Refining a nanobody against a LysR-type helix-turn-helix domain

The starting design was a nanobody of 121 residues that rested its CDR2 and CDR3 loops against a helical face of its target, an HTH LysR-type domain-containing protein from an unclassified Paraburkholderia. All structures and effects on binding described here are a model's predictions, and none was measured.

Target sequence: MNFKHLYYFWMAARTGGMIHAGQRIHITPQTLSGQIKVLEARLGCQLFERAGRNVQLTEAGRLAAGYAEEIFLLGEELEGALKRYANASTDEGMRAR

Starting nanobody: EVQLVESGGGLVQPGGSLRLSCAASGSTSSINAMAWYRQAPGKGRELVAGIYRLGTTKYADSVKGRFTISRDNAKNTLYLQMNSLRPEDTAVYYCAFSRGTILSGDSIDYWGQGTLVTVSS

A model of the two together, with the target as the first chain:
């Protein structure tokens, strides 16, 4: 699974559509939609469906969005933890010199 | 359909503690994440704390280290332990359940009616 595609899906789910998500991550709605369709094809299910002129999450989409949000929050936690670890190691090295 | 009922709000002095509870009834099998939101007078609702299906938690910066979200799946109950309360914590606190995400209020599927917390000397 491509985590970039999952991130684009999460942004679209979080903001309620391709336009607002594209504005936040600075890509066109068409490019964003294309990346999400690649994810859907790989997973073998639709995550968005048509609701008139708009899109909405499917039941699979709601499940995937919840997991995606947890995944990316854990990623942020990892980055924070490693920055503190890297800073501690740098401080130890400077002192030992 | 899920129904949420909050309890545990009240008047407390600065530095005090409260424990909020949210009892859920109905079918919760599709719920992926649960949260506490709050709304102070004249302001919008804001996320206070969230807990996801696998136990990952998220806290607003203003409450980190003071508040703890937890759940009891056997009792179908969500908790918020609030310690070292400050006047700026005064708000109506809402229980929120989502079949998906919780970082935006627009993604919340079920809201409780709210419980008032007042922190005043």

Residues are numbered sequentially along each chain, without an antibody numbering scheme. Two target glutamates lay at the center of the site. Glu69 accepted hydrogen bonds from the binder's Tyr52 and the backbone of Ile102 and Leu103, while Glu70 bonded to the binder's Leu54 backbone and to Thr56. Around them, the binder's Arg53 lay against target Tyr67, Lys58 against Leu73, and Arg99 against Arg62, with a salt bridge to Glu59.

The first step made the replacements Y52G and S104D. Besides bonding to Glu69, Tyr52 had leaned on the target's Glu70 and Leu73; Ser104 had no lasting contact. Predicted target engagement improved relative to the starting design, and this variant became the running best. Asp104 formed salt bridges with the target's Arg14 and Arg24. Gly52 only grazed Glu70, but the binder's Arg53 gained a backbone hydrogen bond to that glutamate, and Leu54 and Thr56 reached target Tyr67 and Leu73, respectively. Removing the ring may have let CDR2 settle closer while the acid anchored CDR3, though the two effects could not be separated.

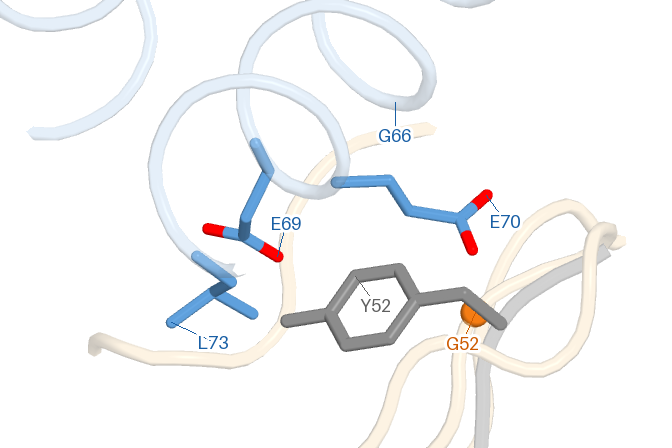
Y52G near target Gly66, Glu69, Glu70 and Leu73, with the old side chain gray, the new residue orange and the target's residues blue. Only one of the repeated predictions is pictured each time, with dashes for its possible hydrogen bonds; a bond that most other predictions lack is treated as absent in the text.

The next step combined R53P, L54I and G55L in CDR2. All three original residues bonded to target Glu70 through their backbones, and Leu54 also touched Tyr67. In the presence of these replacements, predicted binding was greatly diminished, and they were dropped. The model could not place the binder reliably. Proline lacks a backbone NH, and leucine cannot easily adopt many of glycine's conformations, so either might have disturbed the loop around Glu70.

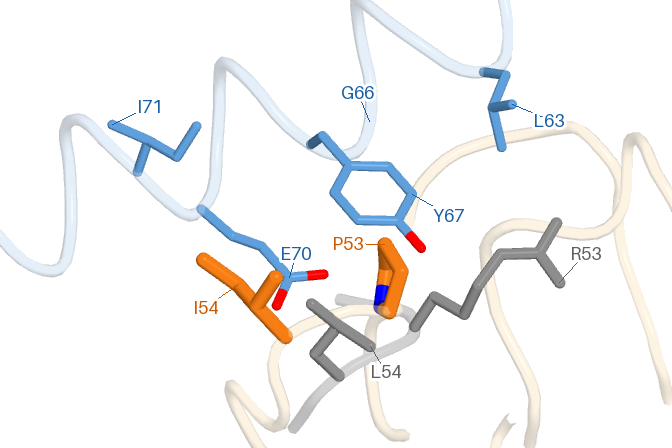
R53P and L54I beside target Leu63, Gly66, Tyr67, Glu70 and Ile71.

Then came N32Y, L54Q and D104E. Asn32, in CDR1, had bonded to the backbone of target Arg62, Leu54 had rested on Tyr67 and Glu70, and Asp104 had paired with Arg14 and Arg24. The binder carrying these replacements was predicted to outperform the running best and took its place. Tyr32 spread across the target's Leu63, Gly66 and Tyr67 and hydrogen-bonded to Glu70, while Gln54 and Glu104 kept their predecessors' contacts. The broader CDR1 contact was a plausible contributor, since a helix glycine leaves room for a neighboring side chain to lie close.

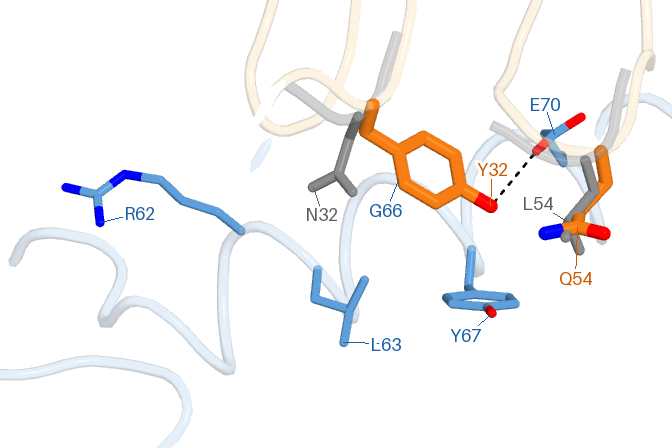
N32Y and L54Q with target Arg62, Leu63, Gly66, Tyr67 and Glu70.

Q54A and R99K followed. Gln54 had covered target Tyr67 and Glu70, and Arg99 had lain against Arg62 despite their shared charge. Should the binder carry this pair, the model indicated, its affinity would fall sharply, so neither was kept. Ala54 retained only the backbone bond to Glu70, and Lys99 merely brushed Arg62 and Leu63. The binder's Ser107 gained a backbone bond to Arg62, but Leu103 and Glu104 stopped packing against Arg14, and the salt bridge to Arg24 disappeared. The smaller side chains apparently cost local contact and may have shifted CDR3.

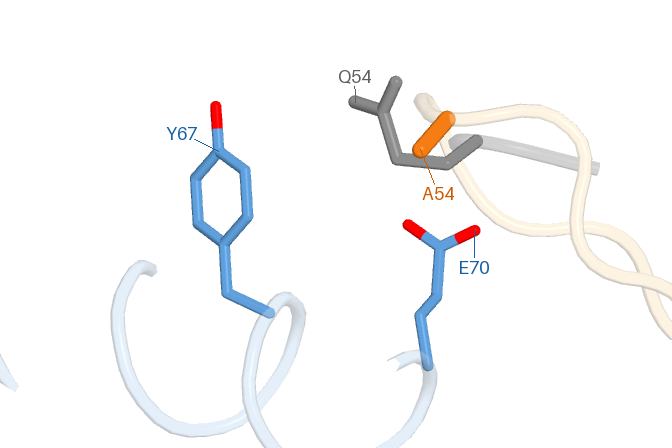
Q54A next to target Tyr67 and Glu70.

The following step introduced T101V and L103V in CDR3. Thr101 had touched target Ala65 and Glu69, and Leu103 had nestled among Trp10, Arg14 and Glu69. The computed effect on target engagement was a large reduction, and the running best stood. No dependable pose emerged. Valine removed a hydroxyl at one position and shortened the hydrophobic reach at the other, and either could have loosened the loop's fit.

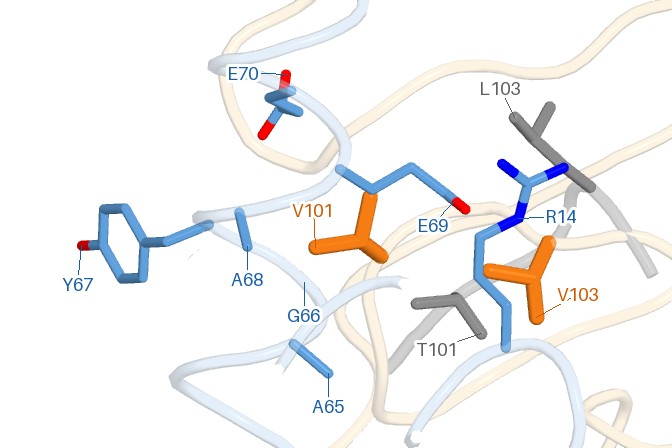
T101V and L103V laid onto the earlier design's pose, near target Arg14 and the stretch from Ala65 to Glu70.

Y32L, G55Q and I102L were tried next. Tyr32 had spanned the target helix from Leu63 to Glu70, while the backbones of Gly55 and Ile102 had bonded to Glu70 and Glu69, respectively. With these present, modelled binding appeared much weaker, and all were discarded. The binder's position was too uncertain to reveal contacts, and with three loops altered the cause remained open.

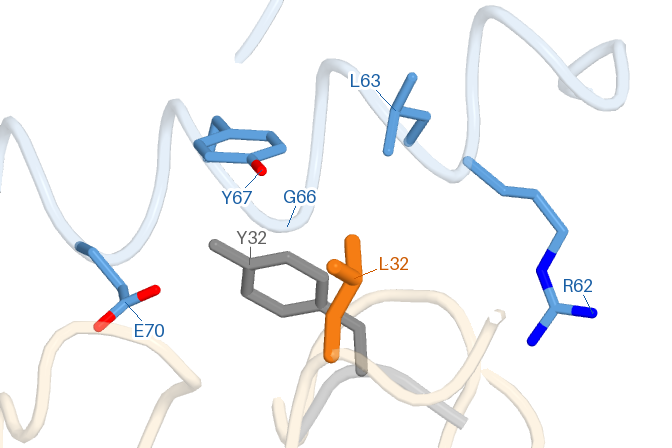
Y32L with target Arg62, Leu63, Gly66, Tyr67 and Glu70.

Another step paired K58R with I102Y. Lys58 had rested on target Leu73 and by now formed a salt bridge with Glu76, whereas Ile102 contributed only its backbone bond to Glu69. This binder was predicted to roughly match the running best, which stayed in place. Arg58 reproduced the lysine's contacts and Tyr102 kept the backbone bond. Neither added anything new, which probably explained the even result.

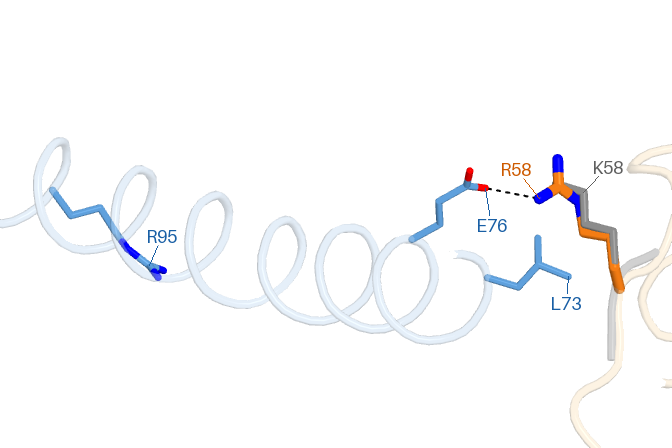
K58R beside target Leu73, Glu76 and Arg95.

K58R was then combined with E104D. Lys58 had engaged target Leu73 and Glu76, and Glu104 had bridged to Arg14 and Arg24. Were the binder to carry both, its affinity was expected to drop steeply, and the pair was set aside. Arg58 stayed on Leu73 but lost Glu76, and Asp104 lost its salt bridges, hardly reaching Arg14, although the binder's Arg99 paired with target Glu59. Aspartate had made those bridges in the first step, so its shorter reach seemed to be a liability only in this later setting.

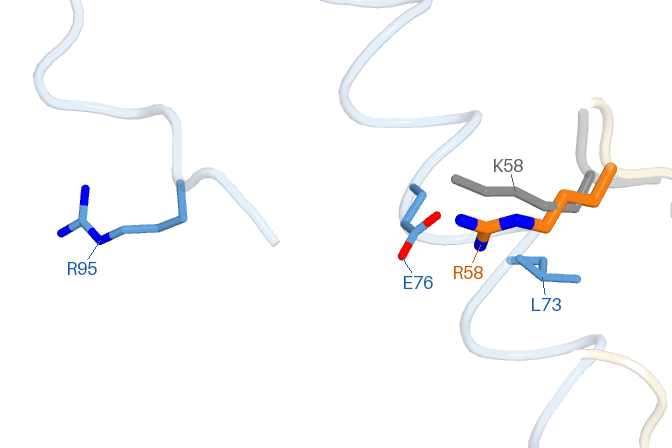
K58R with target Leu73, Glu76 and Arg95.

The next replacements were Y32W, G100D and I102L. Tyr32 had lain over target Gly66 and its neighbors, Gly100 had skimmed Arg62 and Gly66, and Ile102 had bonded to Glu69. Predicted engagement was far below that of the running best, so none was carried forward. The model found no convincing arrangement. A larger ring and a new side chain at position 100 might have crowded the same stretch of helix.

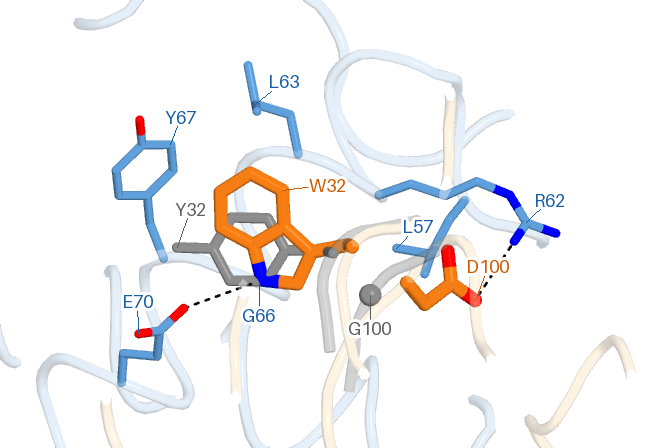
Y32W and G100D near target Leu57, Arg62, Leu63, Gly66, Tyr67 and Glu70.

Y32S, G52A and L103S came next. Tyr32 had covered the target from Leu63 to Glu70, Gly52 had grazed Glu70, and Leu103 had touched Trp10, Arg14 and Glu69. In their presence, computed binding was severely diminished, and they were abandoned. With no trustworthy pose to inspect, one reasonable guess was that the serines left too much surface uncovered.

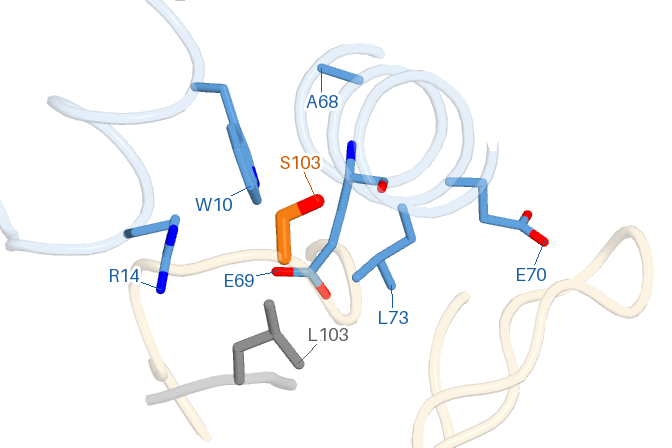
L103S laid onto the earlier design's pose, among target Trp10, Arg14, Ala68, Glu69, Glu70 and Leu73.

A further step made G100S and I102H. Gly100 had sat lightly against target Arg62 and Gly66, and the Ile102 backbone had bonded to Glu69. The resulting binder was predicted to underperform the running best by a wide margin and was not retained. Its placement was unresolved. Since position 102 had accommodated tyrosine, suspicion fell more on the loss of glycine, though histidine was not cleared.

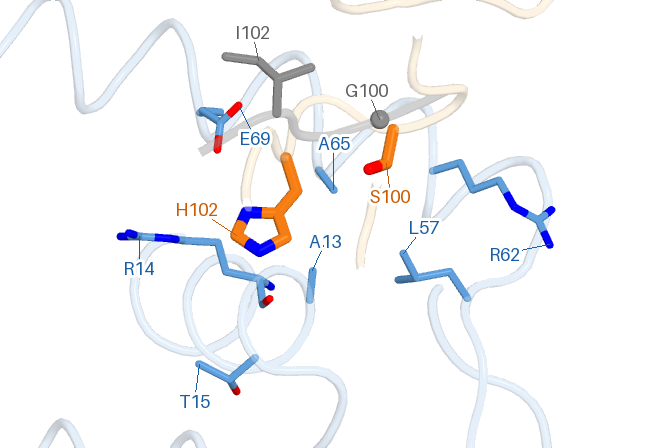
G100S and I102H laid onto the earlier design's pose, with target Ala13, Arg14, Thr15, Leu57, Arg62, Ala65 and Glu69.

Y32F, G55V and T101D were then introduced together. The Tyr32 side chain and the Gly55 backbone had both bonded to target Glu70, and Thr101 had rested on Ala65 and Glu69. Should the binder carry these, its predicted affinity would fall a long way, so the running best was unchanged. No reliable complex was obtained. Aspartate beside Glu69 could have been repelled, and valine could have strained CDR2.

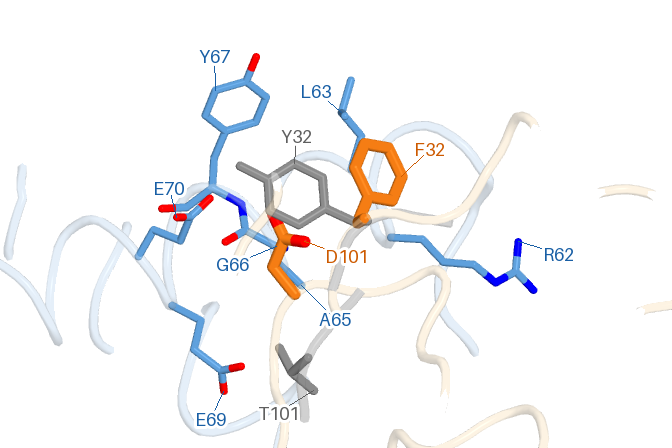
Y32F and T101D laid onto the earlier design's pose, near target Arg62, Leu63, Ala65, Gly66, Tyr67, Glu69 and Glu70.

Y32L returned alongside G100E. Both original residues had touched target Gly66, Tyr32 as part of a broad contact and Gly100 only faintly. Modelled engagement was strongly reduced, and both replacements were dropped. The binder again lacked a settled pose. Aspartate, serine and glutamate at position 100 had each accompanied this result, suggesting a need for glycine's small size or flexibility, although none was tested alone.

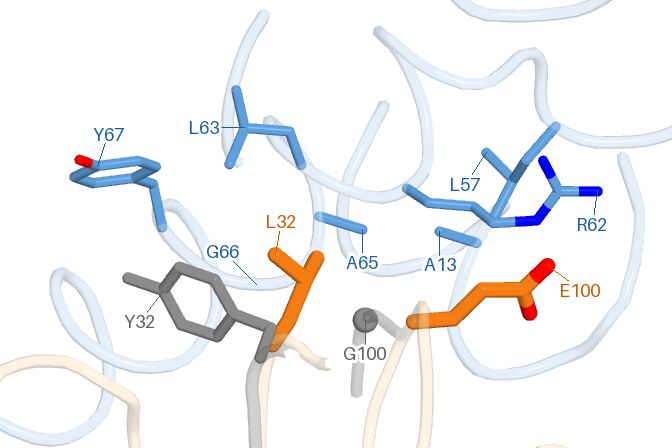
Y32L and G100E laid onto the earlier design's pose, with target Ala13, Leu57, Arg62, Leu63, Ala65, Gly66 and Tyr67.

The next step joined G55D to K58R. The Gly55 backbone had bonded to target Glu70, and Lys58 had met Leu73 and Glu76. With this pair, predicted binding appeared greatly diminished, and it was rejected. Both positions kept their contacts, but the binder's Tyr32 lost its hold on Glu70. Because Arg58 had been tolerated once before, the likelier culprit was Asp55, which brought negative charge near that glutamate and removed a flexible glycine.

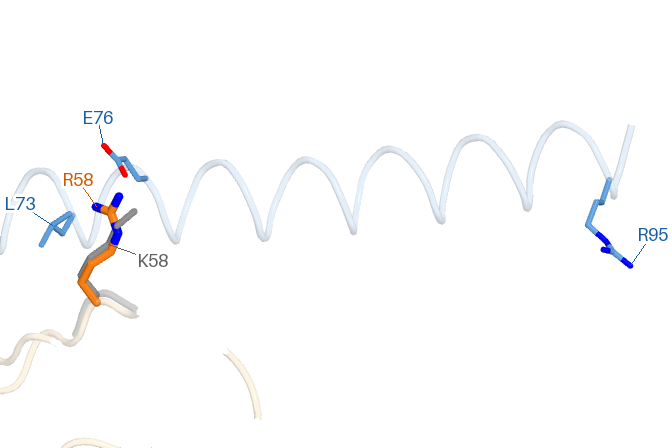
K58R alongside target Leu73, Glu76 and Arg95.

T101L and I102Q followed. Thr101 had fitted against target Ala65 and Glu69, and Ile102 had offered its backbone to Glu69. The binder carrying them was predicted to fall far short of the running best, and neither was adopted. It could not be positioned with any certainty. Taken with the valine and aspartate variants, this hinted that position 101 suited a small, neutral, polar residue.

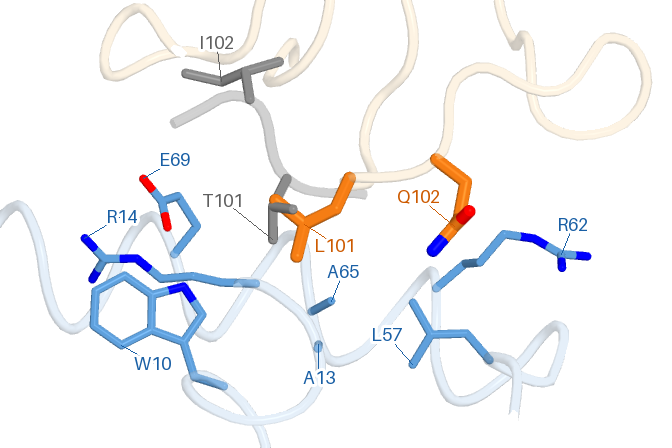
T101L and I102Q near target Trp10, Ala13, Arg14, Leu57, Arg62, Ala65 and Glu69.

Then Y32Q was paired with S107R. Tyr32 had touched target Leu63, Gly66, Tyr67 and Glu70, while Ser107 had no persistent contact. Should the binder carry both, its affinity was predicted to rise, and this variant became the running best. Gln32 kept Leu63 and Gly66 but gave up Tyr67 and Glu70, so the tyrosine's hydrogen bond was evidently dispensable. The binder's Gln54 gained a hydrogen bond to Tyr67, and Arg107 and Thr101 both came to lie against target Arg14. Arginines can stack despite their like charge, and the nearby Glu104 may have eased the repulsion, but neither replacement could be credited alone.

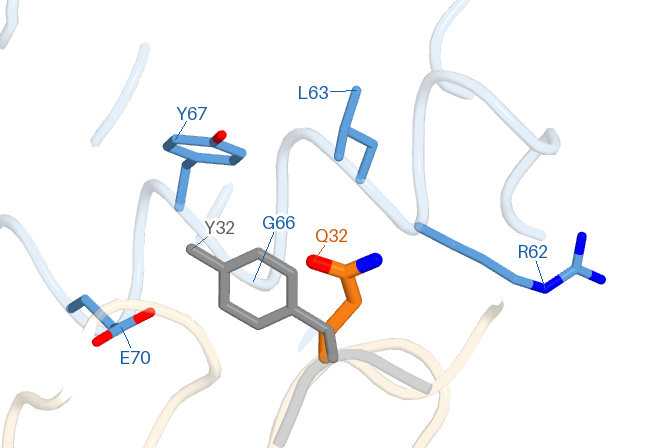
Y32Q beside target Arg62, Leu63, Gly66, Tyr67 and Glu70.

That variant was the best design overall. It differed from the start by N32Q, Y52G, L54Q, S104E and S107R, and was predicted to bind far better, with a confidently modelled interface.

Final nanobody: EVQLVESGGGLVQPGGSLRLSCAASGSTSSIQAMAWYRQAPGKGRELVAGIGRQGTTKYADSVKGRFTISRDNAKNTLYLQMNSLRPEDTAVYYCAFSRGTILEGDRIDYWGQGTLVTVSS

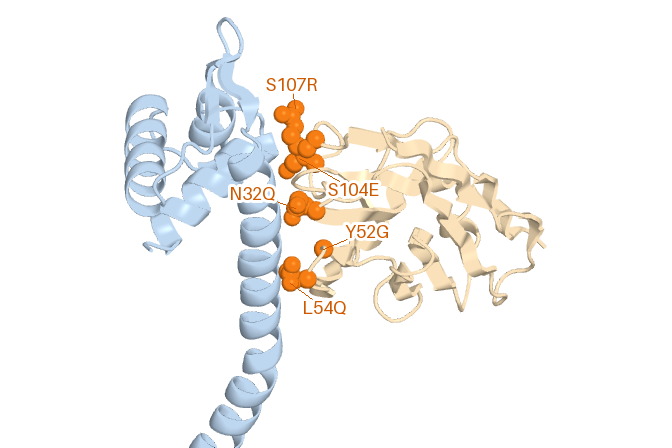
The whole final complex, with the target pale blue, the binder pale orange and the side chains that differ from the start as orange spheres.

Against this target, the predictions favored a binder that offered backbone hydrogen bonds to both central glutamates: CDR2 positions 53 to 56 to Glu70, helped by the Thr56 side chain, and position 102 to Glu69. Glycines at binder positions 52, 55 and 100 and threonine at 101 appeared to suit that close approach. Around this core, they favored glutamine or tyrosine at 32 over target Leu63 and Gly66, glutamine at 54 against Tyr67, a long basic side chain at 58 for Leu73 and Glu76, and arginine at 99 against Arg62. At the other helix, they favored leucine at 103 against Trp10 and Arg14, glutamate at 104 reaching Arg14 and Arg24, and arginine at 107 beside Arg14.

The predictions disfavored proline in the CDR2 turn, side chains at 55 or 100, acids close to the target's glutamates, and shorter residues at 54, 103 and 104. Because every step changed several residues at once, these preferences remain inferences from combinations.